A binder for this Streptomyces ANTAR domain-containing protein faces a mixed chemical surface: helices whose nonpolar side chains lie among acidic, basic and polar ones. It must cover the greasy parts without cutting charged groups off from water and leaving them unpartnered.

Target sequence: MKQHTDQPLHEVIPAPAARIRQLEDEVTQLHQAIDSHATIDQALGVLVAVGHVSPAEAWDVLRKTSMHTNIKLRHVAELIVIWGENGHLAADIRHELARRLHPRLSAVAPYSGTPSAN

Starting minibinder, 93 residues: SEEQKRRNAYLNTLVGGLAFNFAKRAKNEPPTLEGSIRMYRASEDYLRVARKLRRRVSPEVKEVVDFFISVLKGKKETYKIIIEKLREIEALQ

Predicted complex (target, then binder):
């Protein structure tokens, strides 16, 4: 019968508790990523449909538009989704997308079919 | 131009509706093991529907559907990882 008598009983922290906290943090981060990407996924769908581009190309367009306008990626995505619904898009973003998408689609509102007088 | 507007409206409705509906379901699910399993199975159901639709649509619409399929595959994999981590938590408790 052998004891670890030189160790205070209260200094040992169970490894399972630390692992559980790590796993909980990772799960939270993964859920936040899912929530964060919902709008971006919609914007990519609009860009794929309007620009006749691959998903990879749509990602590149979205990223570069965000970089050149200094607007956060999620906000650019929101504006693109709104553009898909009603045809309204701020001129600086519209110009940047037109440069990067197929020219024949720059004059046509994305898949909104929005009844707009504009 | 009228044909272009109808096509654009159809494609936007298809992509926007499918993506919005899935995102809304995900947002309304609690971040539990059971909720994550439901979302994993929902991603499988949406994939099954998307693949059936892919067979029935024009080549241009296939590109939009393929994009949605790729999104759903990514979400399915993310939920699989979440489920695995939540099961490990349960086993450690």
């Amino acid at each position: 019968m052998k004891q670890h008598t030189d160790q205070p009983l209260h200094e040992v922290i169970p490894a399972p508790a630390a692992r559980i906290r790590q796993l909980e943090d990772e799960v939270t981060q993964l859920h936040q990523a899912i929530d964060s990407h919902a709008t971006i996924d919609q914007a990519l769908g609009v860009l794929v449909a309007v620009g006749h581009v691959s998903p990879a190309e749509a990602w590149d367009v979205l990223r570069k538009t965000s970089m050149h306008t200094n607007i956060k990626l999620r906000h650019v995505a929101e504006l693109i989704v709104i553009w898909g619904e009603n045809g309204h898009l701020a001129a600086d973003i519209r110009h940047e997308l037109a440069r990067r998408l197929h020219p024949r689609l720059s004059a046509v509102a994305p898949y909104s079919g929005t009844p707009s007088a504009n | 131009s009228e044909e272009q507007k109808r096509r654009n409206a159809y494609l936007n409705t298809l992509v926007g509706g499918l993506a919005f509906n899935f995102a809304k379901r995900a947002k309304n699910e609690p971040p539990t093991l059971e909720g994550s399993i439901r979302m994993y199975r929902a991603s499988e159901d949406y994939l099954r529907v998307a693949r059936k639709l892919r067979r029935r649509v024009s080549p241009e619409v296939k590109e939009v559907v393929d994009f949605f399929i790729s999104v759903l595959k990514g979400k399915k994999e993310t939920y699989k990882i979440i489920i695995e981590k939540l099961r490990e938590i349960e086993a450690l408790q």

Every structure and binding outcome here comes from computation, not experiment. Each trial alters the best design so far, called the template, and all substitutions are in the binder.

## Trial 1: R7Q and T78V

Do R7Q and T78V leave binding unchanged? Yes, predicted binding is about the same, and the template stays. Position 7, in helix 1, has no stable target contact with either side chain. In helix 3, valine resembles threonine in shape and meets the same target residues, L30 and I34. Binder V64 also gains contact with target V48, without evident benefit.

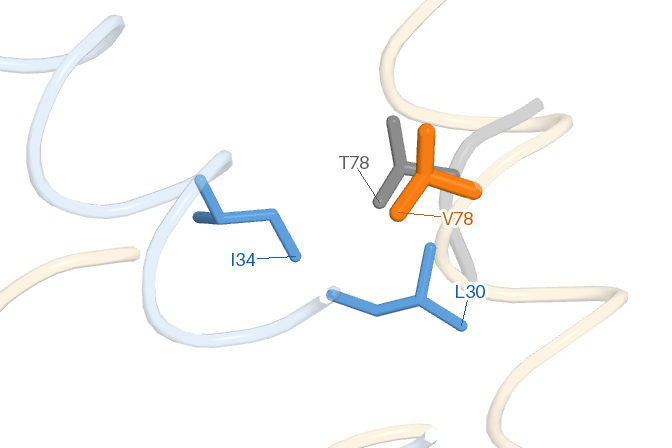
T78V beside target L30 and I34, with the old side chain gray, the new one orange and target residues blue. The close-ups each come from a single predicted structure, whose polar contacts are dashed; the description keeps to bonds found in a majority of the models.

## Trial 2: V71L

Is V71L expected to bind less well than the template? No, predicted binding is better, and this variant becomes the template. Both side chains rest against target D41 from helix 3, but contacts change elsewhere. Binder T13 gains a hydrogen bond to the backbone of target A49, binder K27 gains one to target T39, and binder A23 meets target D41. Binder K75 loses its hydrogen bond to the backbone of target I34. The longer leucine may help indirectly, by changing how the binder sits.

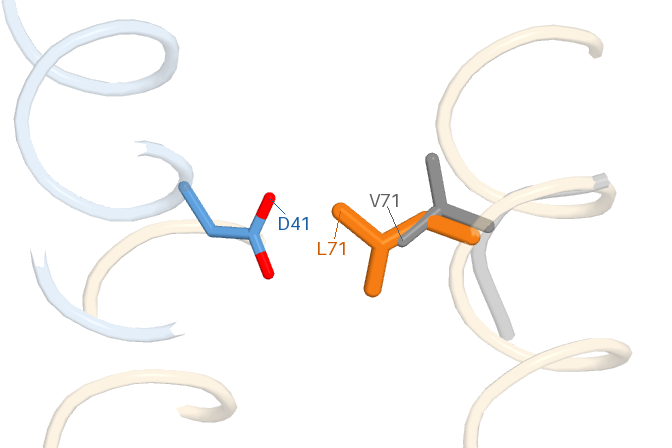
V71L beside target D41, with the old binder laid onto the new pose.

## Trial 3: F20L and Y79V

Compared with the template, do F20L and Y79V improve binding? No, predicted binding declines, and both are dropped. In helix 1, F20 lies against target Q42, V46, V81 and E85, whereas leucine reaches only V46 and G84. In helix 3, Y79 rests on target I34, which valine only grazes. The binder shifts, and its T13 loses the hydrogen bond to target A49. Lost aromatic surface is a plausible cause, but neither substitution can be blamed alone.

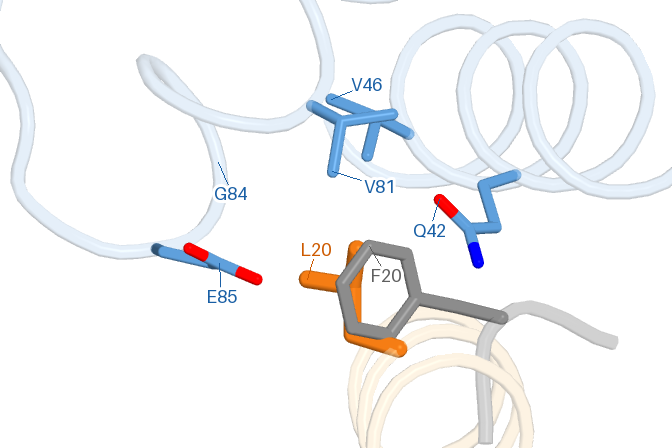
F20L with target Q42, V46, V81, G84 and E85.

## Trial 4: R6H

Does R6H represent an improvement? No, modelled binding is neither better nor worse, so R6 stays. Neither arginine nor histidine makes a lasting target contact from this helix 1 position, which probably explains the indifference.

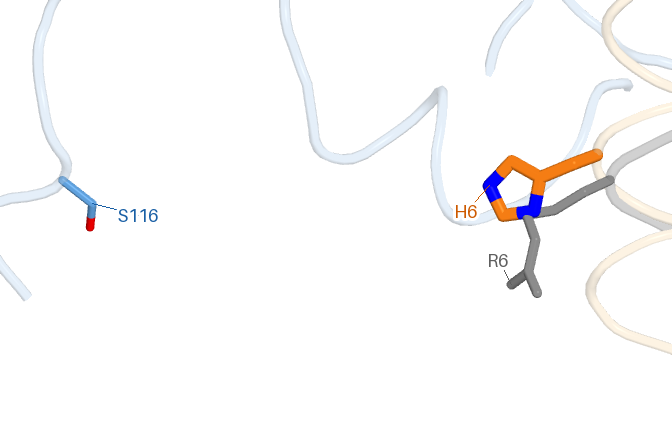
R6H with target S116.

## Trial 5: K85L

Does K85L leave binding unchanged? No, predicted binding goes down, and the template keeps K85. This helix 3 lysine lies along target L23, E26, V27 and L30 and forms a salt bridge with E26. Leucine touches only E26 and V27 and cannot pair with the acid. Lysine seems to suit this spot because it offers both a long hydrocarbon stem and a charged tip.

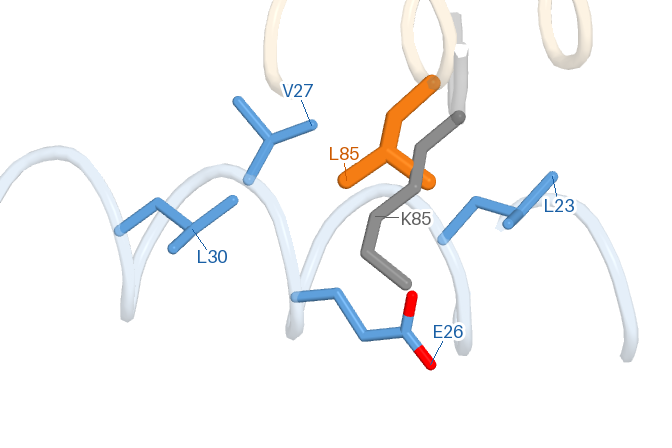
K85L with target L23, E26, V27 and L30.

## Trial 6: F67G

Would one expect F67G to bind less well than the template? No, comparable binding is expected, and F67 stays. Its ring, on helix 3, contacts target L44 and P55, while glycine merely brushes P55. Binder L71 also loses contact with target D41, and binder N12 gains contact with target H52. These contacts do not explain why removing a whole ring costs so little.

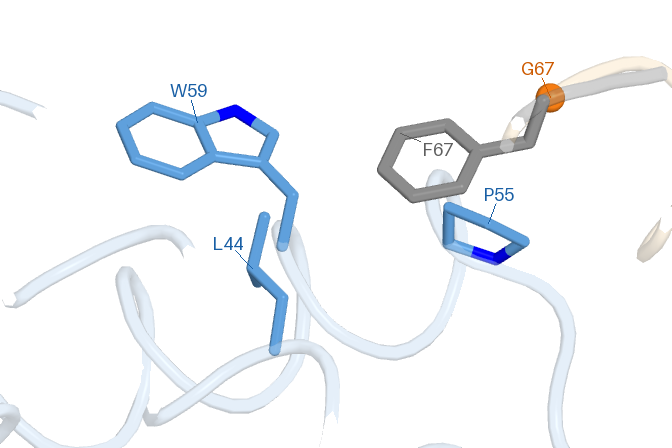
F67G with target L44, P55 and W59.

## Trial 7: A19V

Set against the template, does the A19V version bind better? Yes, predicted binding improves, and V19 is carried forward. Alanine at this helix 1 position has no consistent contact, but valine reaches target G45, and binder V64 gains contact with target V48. Glycine has no side chain, so it plausibly leaves a hollow that a small branched group can fill.

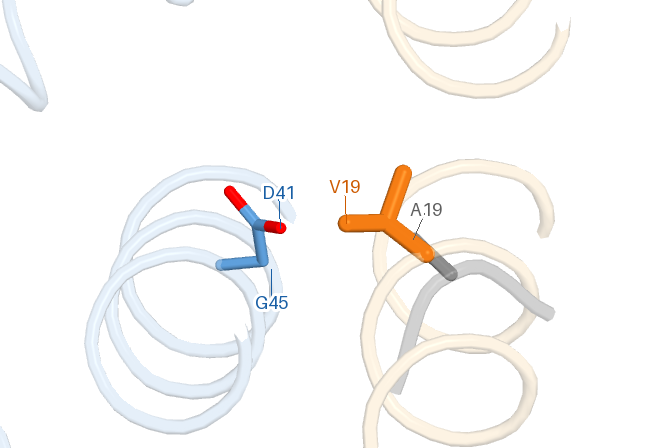
A19V with target D41 and G45.

## Trial 8: F67W

Is F67W an improvement? Yes, computed binding improves, and W67 joins the template. Tryptophan keeps phenylalanine's contacts with target L44 and P55 and adds target V48, which binder V64 gives up. Binder V19 also gains contact with target D41. Since glycine does about as well as phenylalanine here, the benefit may depend on a ring large enough to span this nonpolar patch.

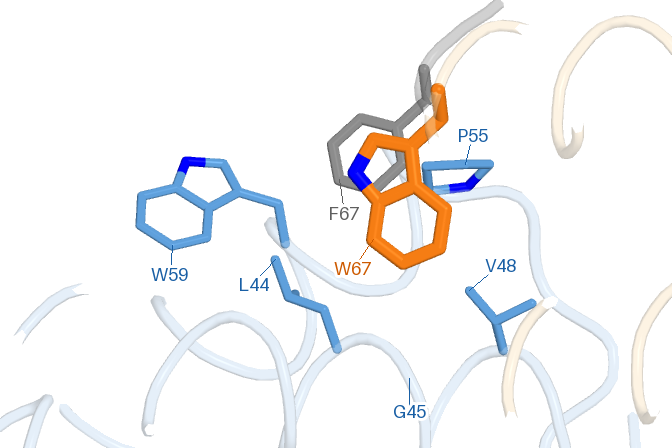
F67W with target L44, G45, V48, P55 and W59.

## Trial 9: Y79F

Is binding unchanged by Y79F? Yes, the prediction is about the same, and Y79 remains. Both rings lie on target I34, and binder T78 picks up a contact with target L30. The tyrosine hydroxyl appears dispensable against this nonpolar partner.

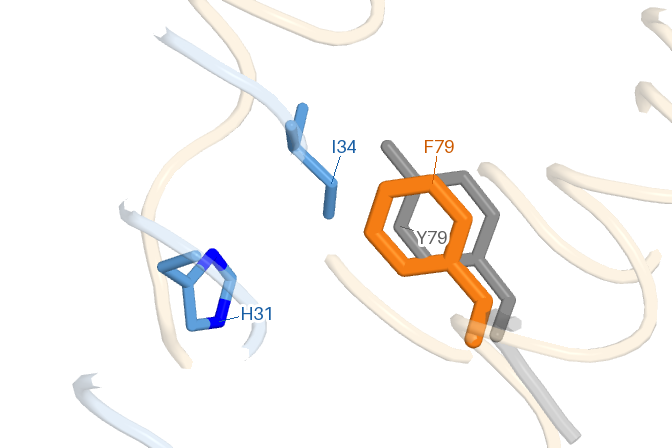
Y79F with target H31 and I34.

## Trial 10: E63K

Would one anticipate a loss of binding with E63K? No, similar binding is expected, and the template stands. In helix 3, E63 only skims target S54 and P55, and lysine only skims P55. Neither forms a salt bridge with the target, which may be why reversing the charge matters little.

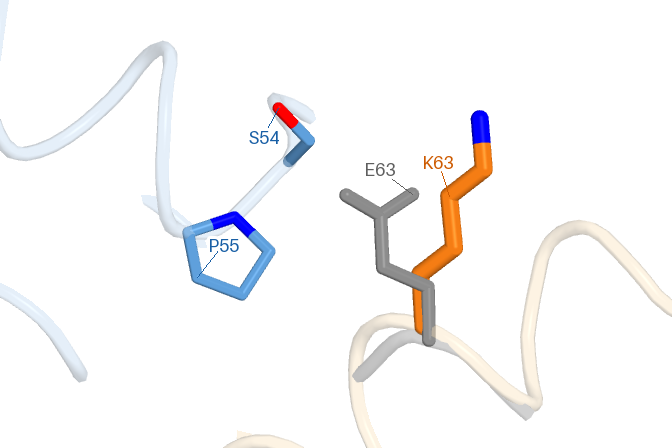
E63K with target S54 and P55.

## Trial 11: A9Y

Does A9Y bind better than the template? No, predicted binding is on a par, and A9 stays. Alanine in helix 1 hardly reaches target H52, whereas tyrosine rests against it and forms a hydrogen bond. That bond may simply replace ones that both groups would otherwise make with water.

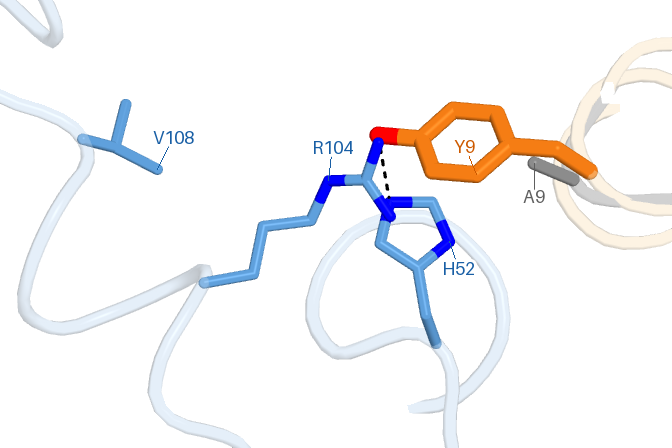
A9Y with target H52, R104 and V108.

## Trial 12: L92W

Does L92W represent an improvement? No, modelled binding holds level, so L92 is kept. Near the end of helix 3, leucine contacts target R19 and I20, while tryptophan contacts target P16 and I20. The larger side chain appears to trade one neighbor for another.

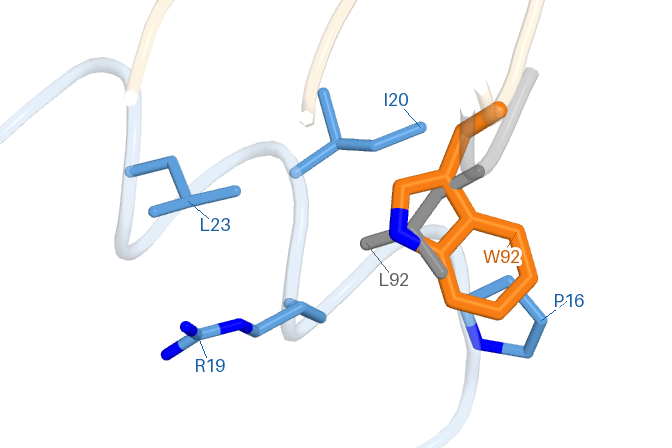
L92W with target P16, R19, I20 and L23.

## Trial 13: T78I

Does T78I leave binding unchanged? Yes, computed binding is much the same, and T78 stays. In the current template, threonine touches target I34, and isoleucine adds target L30. Together with the earlier valine variant, this suggests that extra nonpolar surface here earns little.

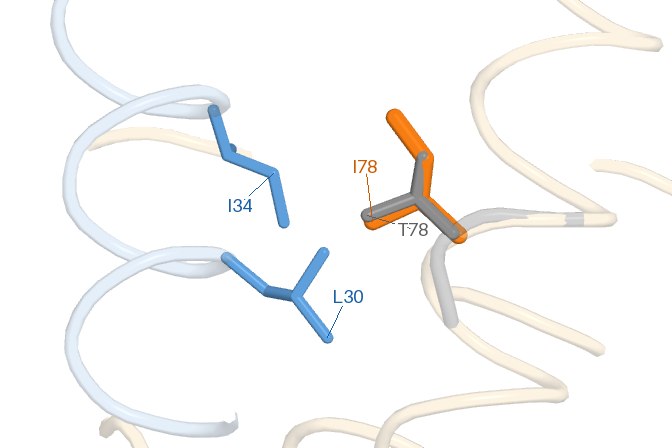
T78I with target L30 and I34.

## Trial 14: V19K

Would one expect V19K to bind less well than the template? Yes, predicted binding is far weaker, and V19 is retained. Valine fits against target D41 and G45. Lysine loses the G45 contact and forms a salt bridge with D41, while binder K75 loses its own bridge to that acid. The new charge pair thus only replaces an old one, and a long, charged side chain probably fits poorly where a compact nonpolar one sits well.

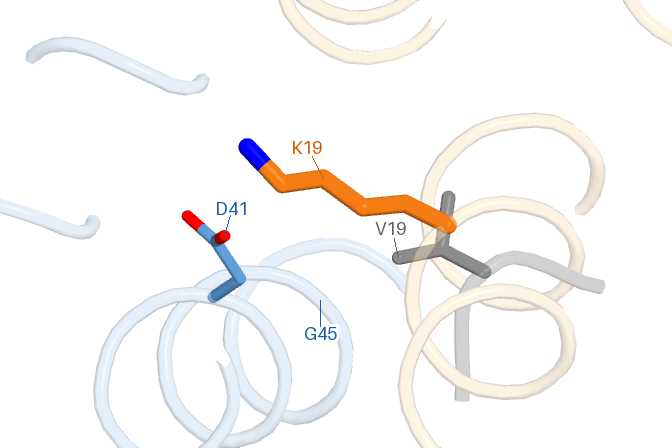
V19K with target D41 and G45.

## Trial 15: I89L

Relative to the template, does I89L improve binding? No, predicted binding is comparable, and I89 stays. Both isomers contact target L23 and E24 from helix 3, and leucine also reaches target I20. Either shape seems to cover this stretch adequately.

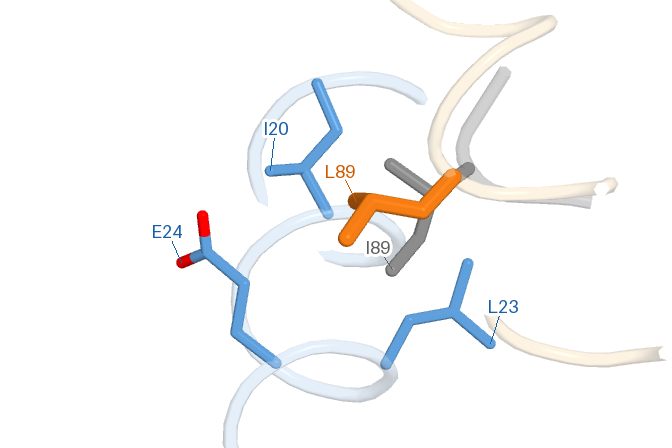
I89L with target I20, L23 and E24.

## Trial 16: N12M and K75Y

Are N12M and K75Y together an improvement? Yes, an improvement is predicted, and both enter the template. In helix 1, N12 scarcely meets target V48 and A49, whereas methionine settles against target H52 and V53. Binder T13 also gains a hydrogen bond to target H52. In helix 3, tyrosine replaces lysine's salt bridge to target D41 with a hydrogen bond and lies against target A38 and D41. Closer packing at either site could help, and this trial cannot separate them.

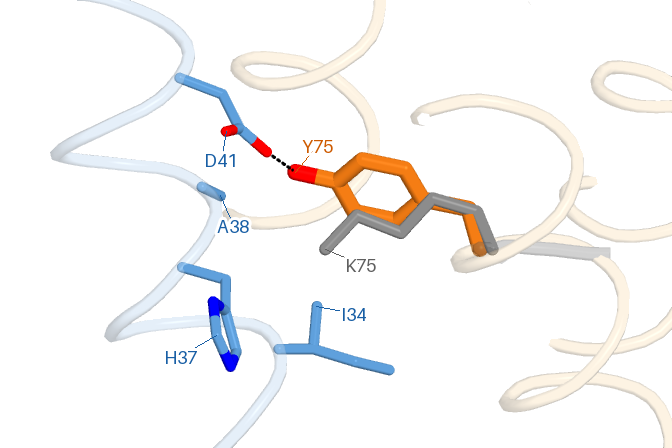
K75Y with target I34, H37, A38 and D41.

## Trial 17: Y75N

Does Y75N leave binding unchanged? Yes, predicted binding is about the same, and Y75 stays. Asparagine makes no persistent target contact, so tyrosine's contacts with target A38 and D41 appear to add little. This points toward M12 as the source of the previous gain, although removing K75 could also contribute.

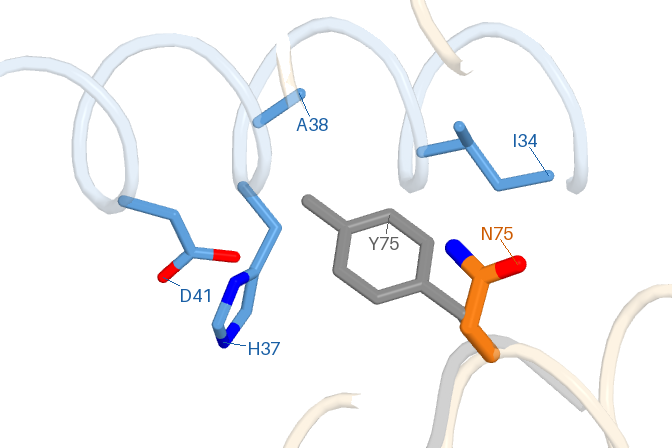
Y75N with target I34, H37, A38 and D41.

## What the target wants

The best design is that of trial 16. It carries N12M, A19V, F67W, V71L and K75Y, and is predicted to bind far better than the start.

Its sequence: SEEQKRRNAYLMTLVGGLVFNFAKRAKNEPPTLEGSIRMYRASEDYLRVARKLRRRVSPEVKEVVDWFISLLKGYKETYKIIIEKLREIEALQ

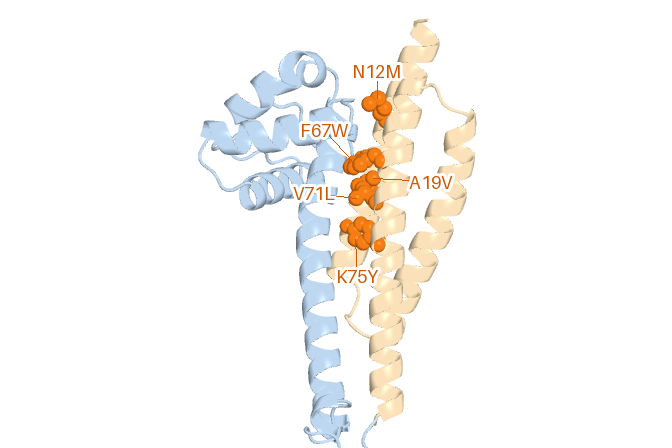
The final complex, with the target pale blue, the binder pale orange and side chains that differ from the start as orange spheres.

The predictions favor well-fitted nonpolar side chains on binder helices 1 and 3: compact valine at 19 against target G45, tryptophan at 67 across target L44, V48 and P55, leucine at 71, and probably methionine at 12 against target H52 and V53. They also favor keeping lysine at 85, paired with target E26, and aromatic rings at binder positions 20 and 79, though the rings are only removed together.

Binder positions 6, 7, 9, 63, 78, 89 and 92 tolerate the substitutions tried without predicted gain, and position 75 accepts tyrosine or asparagine, so an added contact alone is a poor guide. The predictions argue against lysine at 19, against trading K85 for leucine, and against shrinking F20 and Y79 together.